Designing a nanobody against an AsnC-like helix-turn-helix protein

The target, an AsnC-like helix-turn-helix protein from Defluviimonas (possibly a single domain of it): MRCVFVQFRCHPGQTYGVADAIYDREVVSELYSTSGEYDLMAKVYVPEDADVGHWLNEKLFDIPGISRTLTTMTFRAF

The starting nanobody (VHH): QVKLQQSGGGLVQPGGSLRLSCAASESLDNPIRAGWYRQAPGNQRELVATIRNDGEIDYADSVKGRFTISRDNAKNTVYLQMNNLEPGDTAVYYCNLRIFSDEGAIGSYWGQGTQVTVSS

This is the structural model for those sequences.
Amino acid sequence: MRCVFVQFRCHPGQTYGVADAIYDREVVSELYSTSGEYDLMAKVYVPEDADVGHWLNEKLFDIPGISRTLTTMTFRAF
Amino acid sequence: QVKLQQSGGGLVQPGGSLRLSCAASESLDNPIRAGWYRQAPGNQRELVATIRNDGEIDYADSVKGRFTISRDNAKNTVYLQMNNLEPGDTAVYYCNLRIFSDEGAIGSYWGQGTQVTVSS
């Protein structure tokens, strides 16, 4: 499993609905409300043999209400 | 840490009414969704009713027109008004709250369960 972080920017008034849908997908280990350019941050474990972009599109990015995402790949935890 | 305290269950005759309450230990200013679920012996836990942050409400088909979910933010409490109760409504009822905690993390919290028994 590879650890990636995904930030979500949501359409105005839709953050709670997006968070609810993300949580129901049961693919994130942690989900946070955040301030700044993005509204949500998720910690996601992706299978080692999966294409990260394709996997996230199938599991998360079809949720209505998402306006922008940023995926941060990781190499090693300190 | 959000804690949920349930009350209001009991034994009633068919056609009777009960009101379940679920009080949260913390403010409901940032609830994502609140809901009621039930589990009868030998069955899976099933959804009864939900109310979302935007006020959208959903009911299981088996309870539509008889049950009403509501929320009182001033009391940090979610209610389930159950009217016209039937023996098939006999179950342990659980409230569930999905919320961003004070630390910002999403969490899903369950009440302790309240027995509802409908028998002649």

The site combines a helix carrying target residues Y16, A19, D20, Y23 and D24 with a strand running from S29 to S33, and L40 lies close by. At the start, the nanobody's CDR1 and CDR2 meet the helix while CDR3 spans helix and strand. Binder R33 and R98 both form salt bridges with target D20 and D24.

All structures and outcomes here are computed, and none has been checked by experiment. Residues are numbered sequentially along each chain, not by an antibody scheme. Every substitution is in the binder, and each design is compared with the working design, the best one so far.

1. What does I106L in CDR3 do? Predicted affinity increases greatly. Leucine keeps isoleucine's packing against target Y23 and L31 and its backbone hydrogen bond to L31, and it also reaches target A19, as binder I32 now does too. Branching farther from the backbone probably lets it fit better between helix and strand. This becomes the working design.

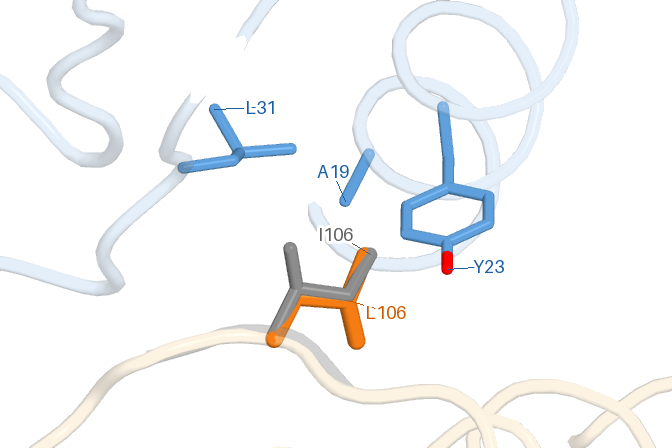
I106L beside target A19, Y23 and L31, with the old side chain in gray, the new one in orange and target residues in blue. The close-ups each come from a single predicted structure, whose polar contacts are dashed; the text counts only contacts that most of the models share.

2. How do E103G and A105R in CDR3 fare together? Predicted binding is stronger. Position 103 only grazes target Y32 before and after. Where A105 rested against Y32 alone, R105 also lies along target E30 and hydrogen bonds to the backbone of S29. The longer side chain is a plausible source of the gain, though the two substitutions are not separated. Both are carried forward.

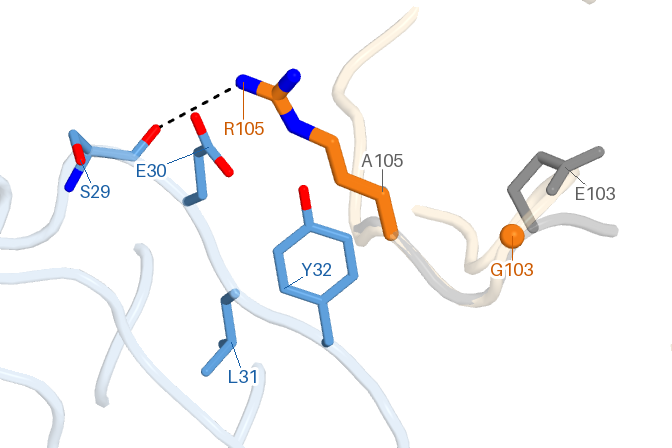
A105R and E103G with target S29, E30, L31 and Y32.

3. What follows from F100T and L106M in CDR3? Predicted affinity decreases sharply, and the binder cannot be placed reliably on the target. In the working design, F100 sits against target Y16, A19, Y32, S33 and L40, while L106 meets A19, Y23 and L31. Small, polar threonine is unlikely to fill the ring's space, and flexible methionine may fit less snugly than leucine. Neither is kept.

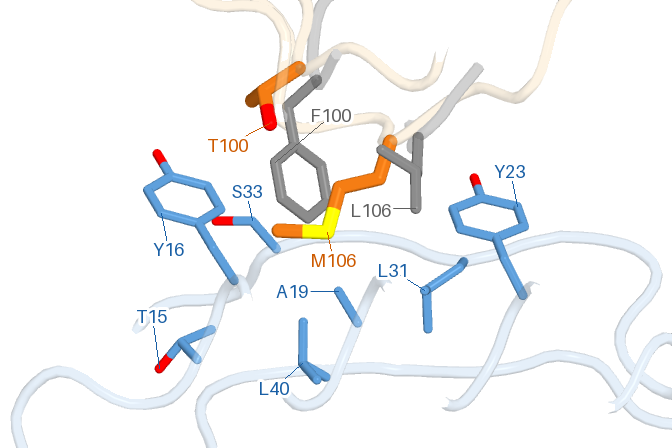
L106M and F100T with target T15, Y16, A19, Y23, L31, S33 and L40.

4. What happens with R105G and L106I in CDR3? Predicted binding is much weaker, with no dependable model of the complex. Glycine removes the side chain that met target S29, E30 and Y32, and may loosen the loop. Isoleucine undoes the gain of design 1, but the starting binder docked with I106, so glycine probably contributes too. The working design stands.

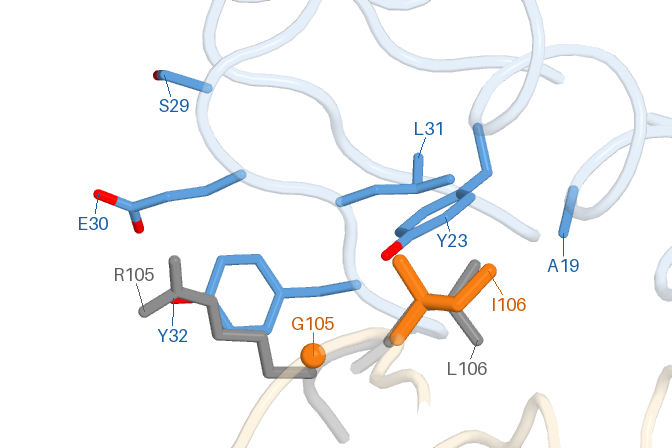
L106I and R105G with target A19, Y23, S29, E30, L31 and Y32.

5. What is the effect of R33D in CDR1? There is a large decrease in predicted affinity, and the binding position becomes uncertain. Binder R33 formed salt bridges with target D20 and D24. Aspartate would put a negative charge opposite those carboxylates, likely turning attraction into repulsion. R33 stays.

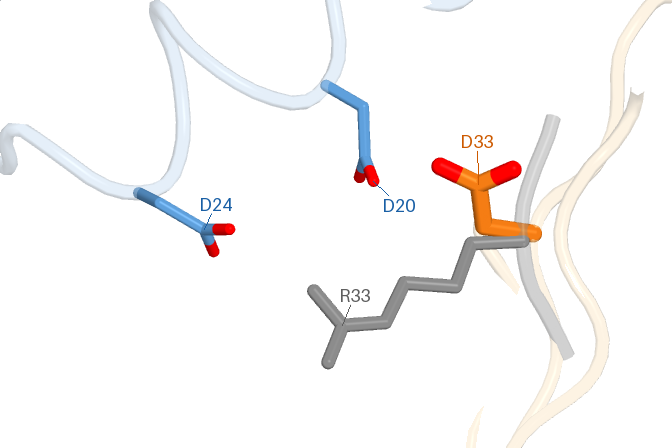
R33D, laid onto the earlier design's pose, with target D20 and D24.

6. How does the binder respond to I32V in CDR1 with N53Y in CDR2? Predicted affinity increases. V32 still rests on target Y16 and D20 but gives up isoleucine's contact with A19. Y53 keeps asparagine's contact with Y16, and adds packing against target G17 and a hydrogen bond to its backbone. Glycine leaves the helix surface open, which may suit a flat ring, although valine's share of the gain is unknown. Both join the working design.

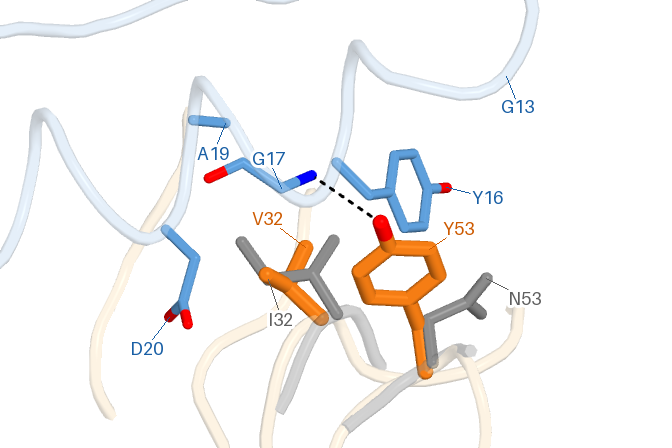
I32V and N53Y with target G13, Y16, G17, A19 and D20.

7. What does G107Q in CDR3 do? Predicted binding is essentially unchanged. Glycine and glutamine alike only brush target Y23, so the added side chain seems to find little to engage. The working design keeps G107.

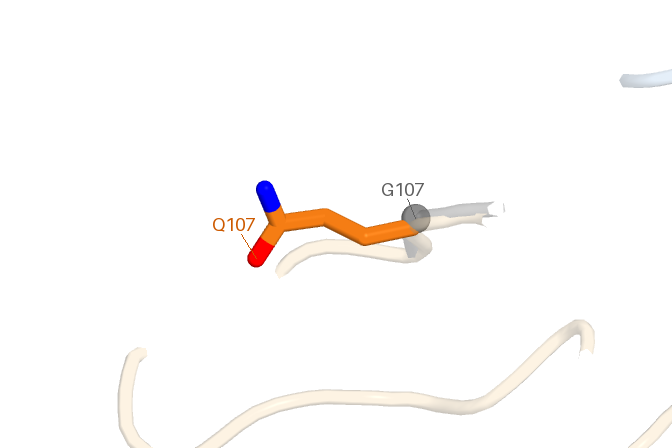
G107Q, with no target residue near enough to be drawn.

8. What comes of V32W and R33H in CDR1? Predicted binding is far weaker, and no convincing docking emerges. Tryptophan may be too bulky for valine's place against target Y16 and D20. Histidine, shorter than arginine and mostly uncharged, is a poor replacement in salt bridges to D20 and D24. Either could be responsible, and both are dropped.

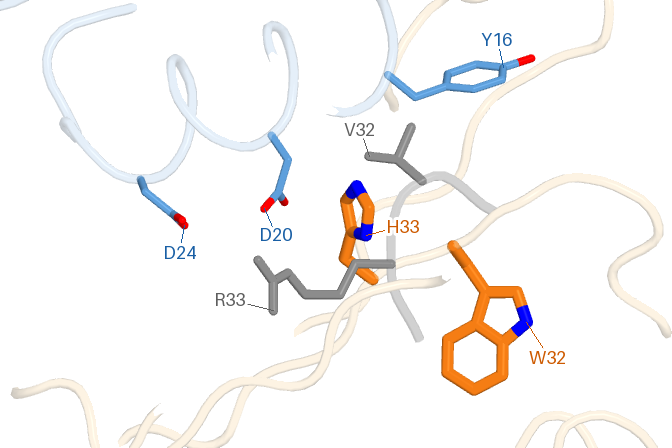
R33H and V32W with target Y16, D20 and D24.

9. How do V32A in CDR1 and G103M in CDR3 fare? Predicted affinity decreases steeply. Alanine hardly reaches target Y16 and D20, where valine fitted closely, and binder Y53 loses its hydrogen bond to the G17 backbone. M103, like glycine, just skims target Y32. The contacts point to underfilling at position 32, though an effect of methionine on the loop cannot be excluded. Neither is retained.

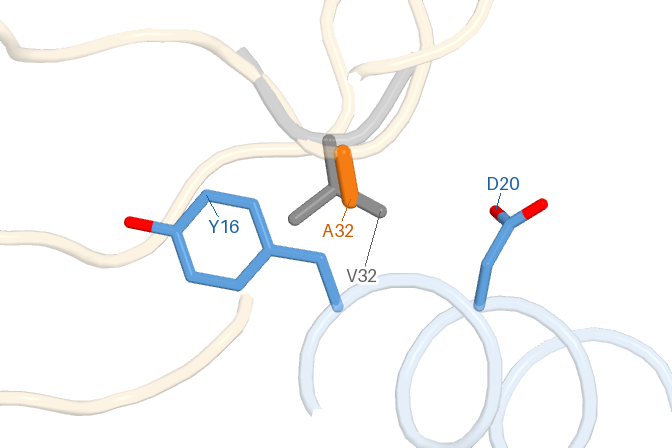
V32A with target Y16 and D20.

10. What is the result of N30G in CDR1? Predicted affinity holds about level. In this working design, N30 has only a glancing contact with target Y16, as does glycine, so there is apparently little to lose. N30 remains.

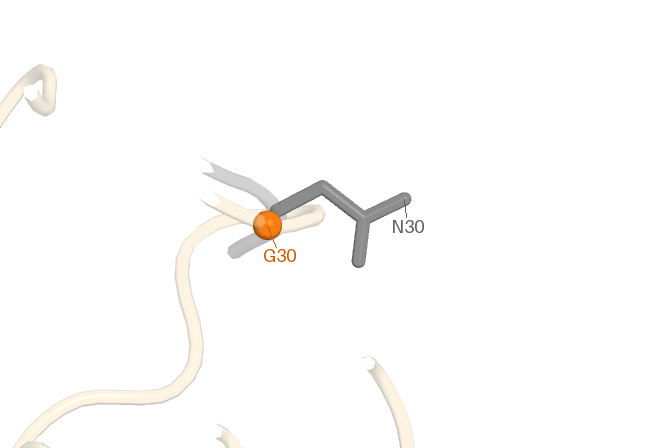
N30G, with no target residue close enough to appear.

11. What does V32H in CDR1 do? Predicted binding becomes much weaker. Histidine still lies against target Y16 and trades valine's packing on D20 for a hydrogen bond. However, binder Y53 loses both its packing and its hydrogen bond at target G17, and F100 loses touch with target L40. The larger, polar ring seems to disturb neighboring contacts at a cost its new bond cannot repay. V32 stays.

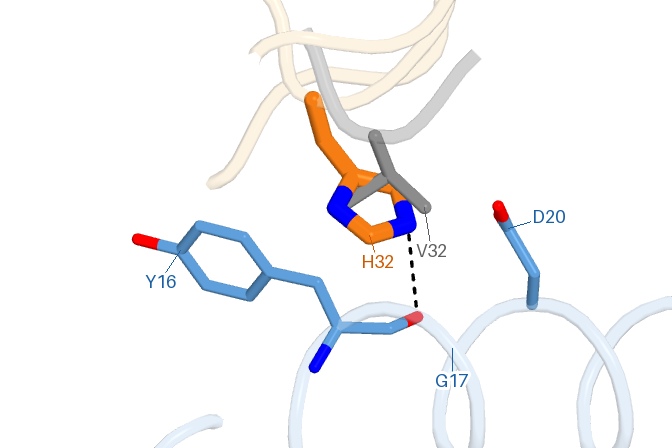
V32H with target Y16, G17 and D20.

12. What happens with R105E in CDR3? Predicted affinity is about the same. Glutamate gives up arginine's hydrogen bond to the target S29 backbone and brings a like charge near E30, yet it still packs against Y32. This suggests that a long side chain lying on Y32 matters more here than charge. The working design keeps R105.

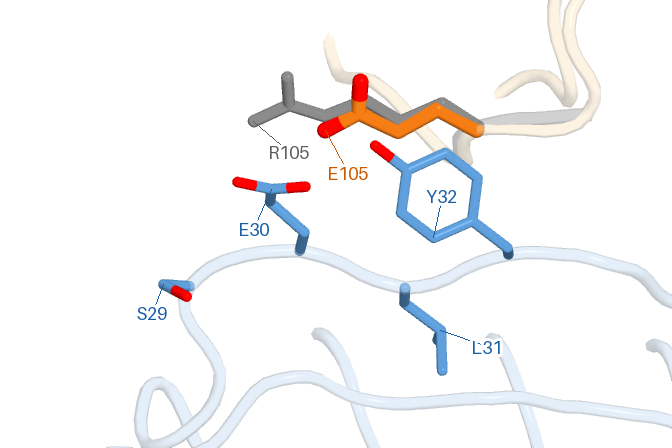
R105E with target S29, E30, L31 and Y32.

13. What follows from Y53M in CDR2 with F100V in CDR3? Predicted affinity decreases greatly, and the complex cannot be modelled with confidence. Methionine lacks the ring and hydroxyl that Y53 offered target Y16 and G17. Valine is probably too short to span Y16, A19, S33 and L40 as F100 did. The loss cannot be divided between them, and both are discarded.

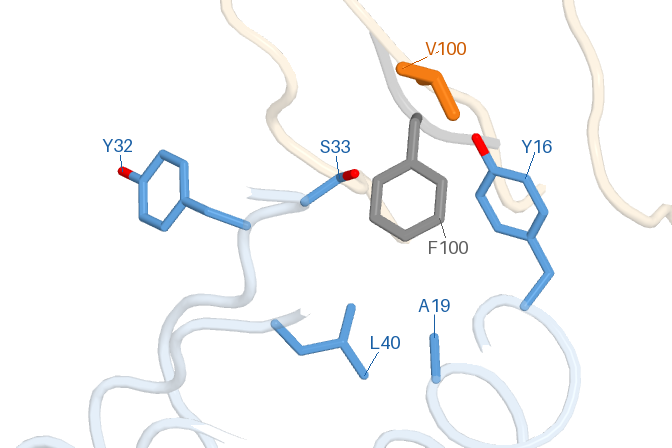
F100V with target Y16, A19, Y32, S33 and L40.

14. How do F100L and G104E in CDR3 perform? Predicted binding is far weaker. L100 contacts target Y16, Y32 and S33 but misses A19 and L40, which phenylalanine reached. G104's backbone hydrogen bond to target S33 disappears, and E104 only brushes target L31 and Y32. Binder R105 gains a salt bridge to E30, while R33 loses its bridge to D24. Poorer filling and disrupted strand pairing may both contribute. The working design is unchanged.

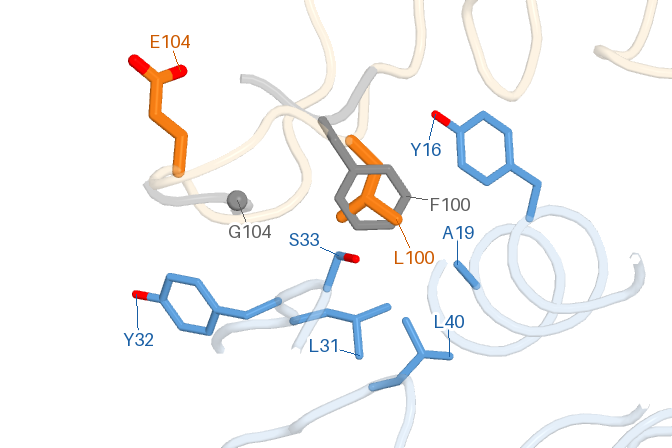
F100L and G104E with target Y16, A19, L31, Y32, S33 and L40.

15. What do P31L in CDR1 and G107Q in CDR3 do together? Predicted affinity increases. Binder P31 had no consistent target contact, and its leucine replacement only grazes Y16, while position 107 still just brushes Y23. Next door, binder N30 gains a hydrogen bond to target Y16. Since G107Q alone made no real difference in design 7, P31L is the likelier cause, perhaps because removing proline lets CDR1 settle differently. Both are carried forward.

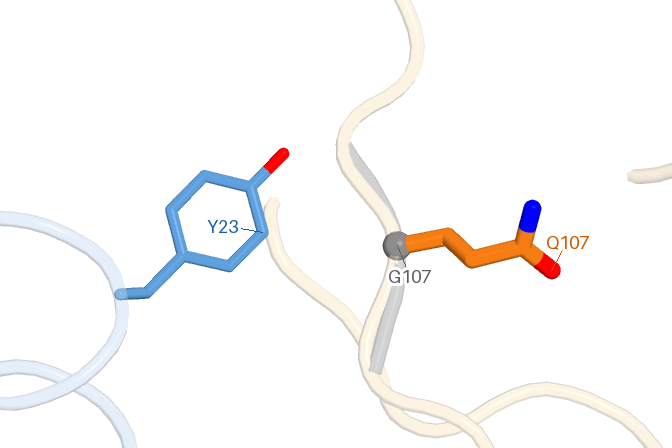
G107Q with target Y23.

16. What is the effect of F100R and G103K in CDR3? Predicted binding is much weaker, and no reliable arrangement of the two proteins is found. Arginine would put a charge in the largely nonpolar space that F100 fills among target Y16, A19, S33 and L40. Position 103 made little contact with target Y32, so F100R is the stronger suspect, though it is not tested alone. Neither is kept.

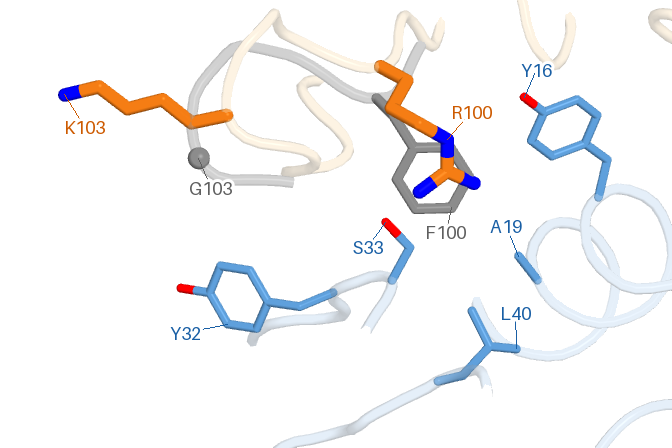
F100R and G103K with target Y16, A19, Y32, S33 and L40.

17. How do R33T in CDR1 and R105H in CDR3 fare? Predicted affinity decreases. T33 hydrogen bonds to target D20 but cannot reproduce arginine's salt bridges to D20 and D24. H105 stays against target Y32 and lets go of S29 and E30. Design 12 lost similar contacts at position 105 without harm, so the missing charge at 33 is the more likely explanation. Both arginines stay.

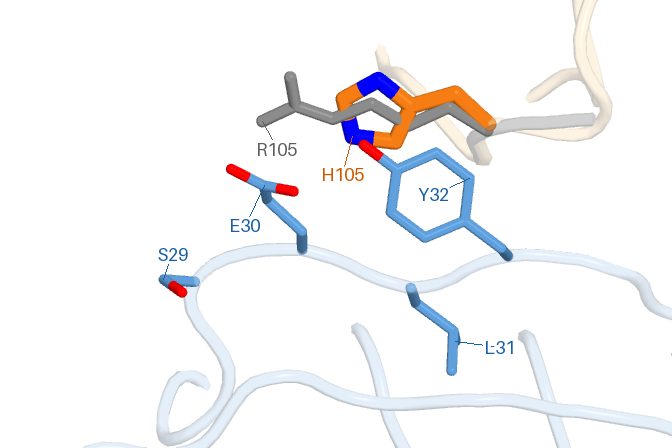
R105H with target S29, E30, L31 and Y32.

Design 15 is the best overall, with a confidently modelled interface and far stronger predicted binding than the start. It carries P31L, I32V, N53Y, E103G, A105R, I106L and G107Q.

Its sequence: QVKLQQSGGGLVQPGGSLRLSCAASESLDNLVRAGWYRQAPGNQRELVATIRYDGEIDYADSVKGRFTISRDNAKNTVYLQMNNLEPGDTAVYYCNLRIFSDGGRLQSYWGQGTQVTVSS

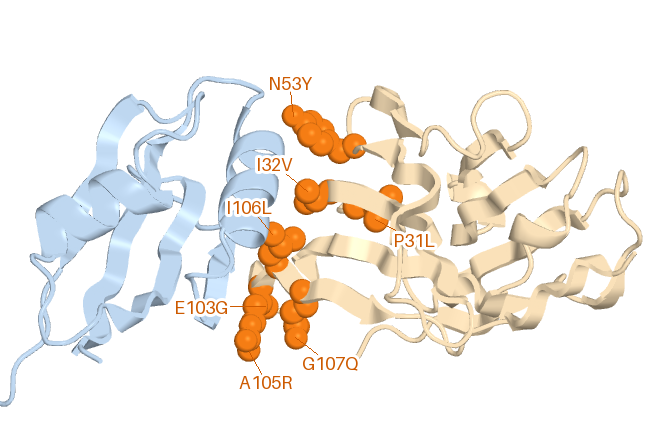
The final complex, with the target in pale blue, the binder in pale orange and side chains that differ from the start as orange spheres.

Against this target, the predictions favor positive charge facing D20 and D24, supplied by binder R33 and R98, although R98 is never varied. They favor phenylalanine at binder position 100, against target Y16, A19, S33 and L40, and leucine at 106, against A19, Y23 and L31. Binder G104 and L106 pair with the target strand through their backbones. Position 32 appears to need a medium-sized nonpolar side chain, and the best designs have tyrosine at 53, over target Y16 and G17. A long side chain of either charge serves at 105, while 30 and 107 tolerate the changes tried, and replacing proline at 31 may help.

The predictions argue against an acidic residue at binder position 33 and against histidine at 32. With less certainty, because these come in paired substitutions, they also disfavor replacing F100, losing the charge at 33, very small or very bulky residues at 32, glutamate at 104 and glycine at 105.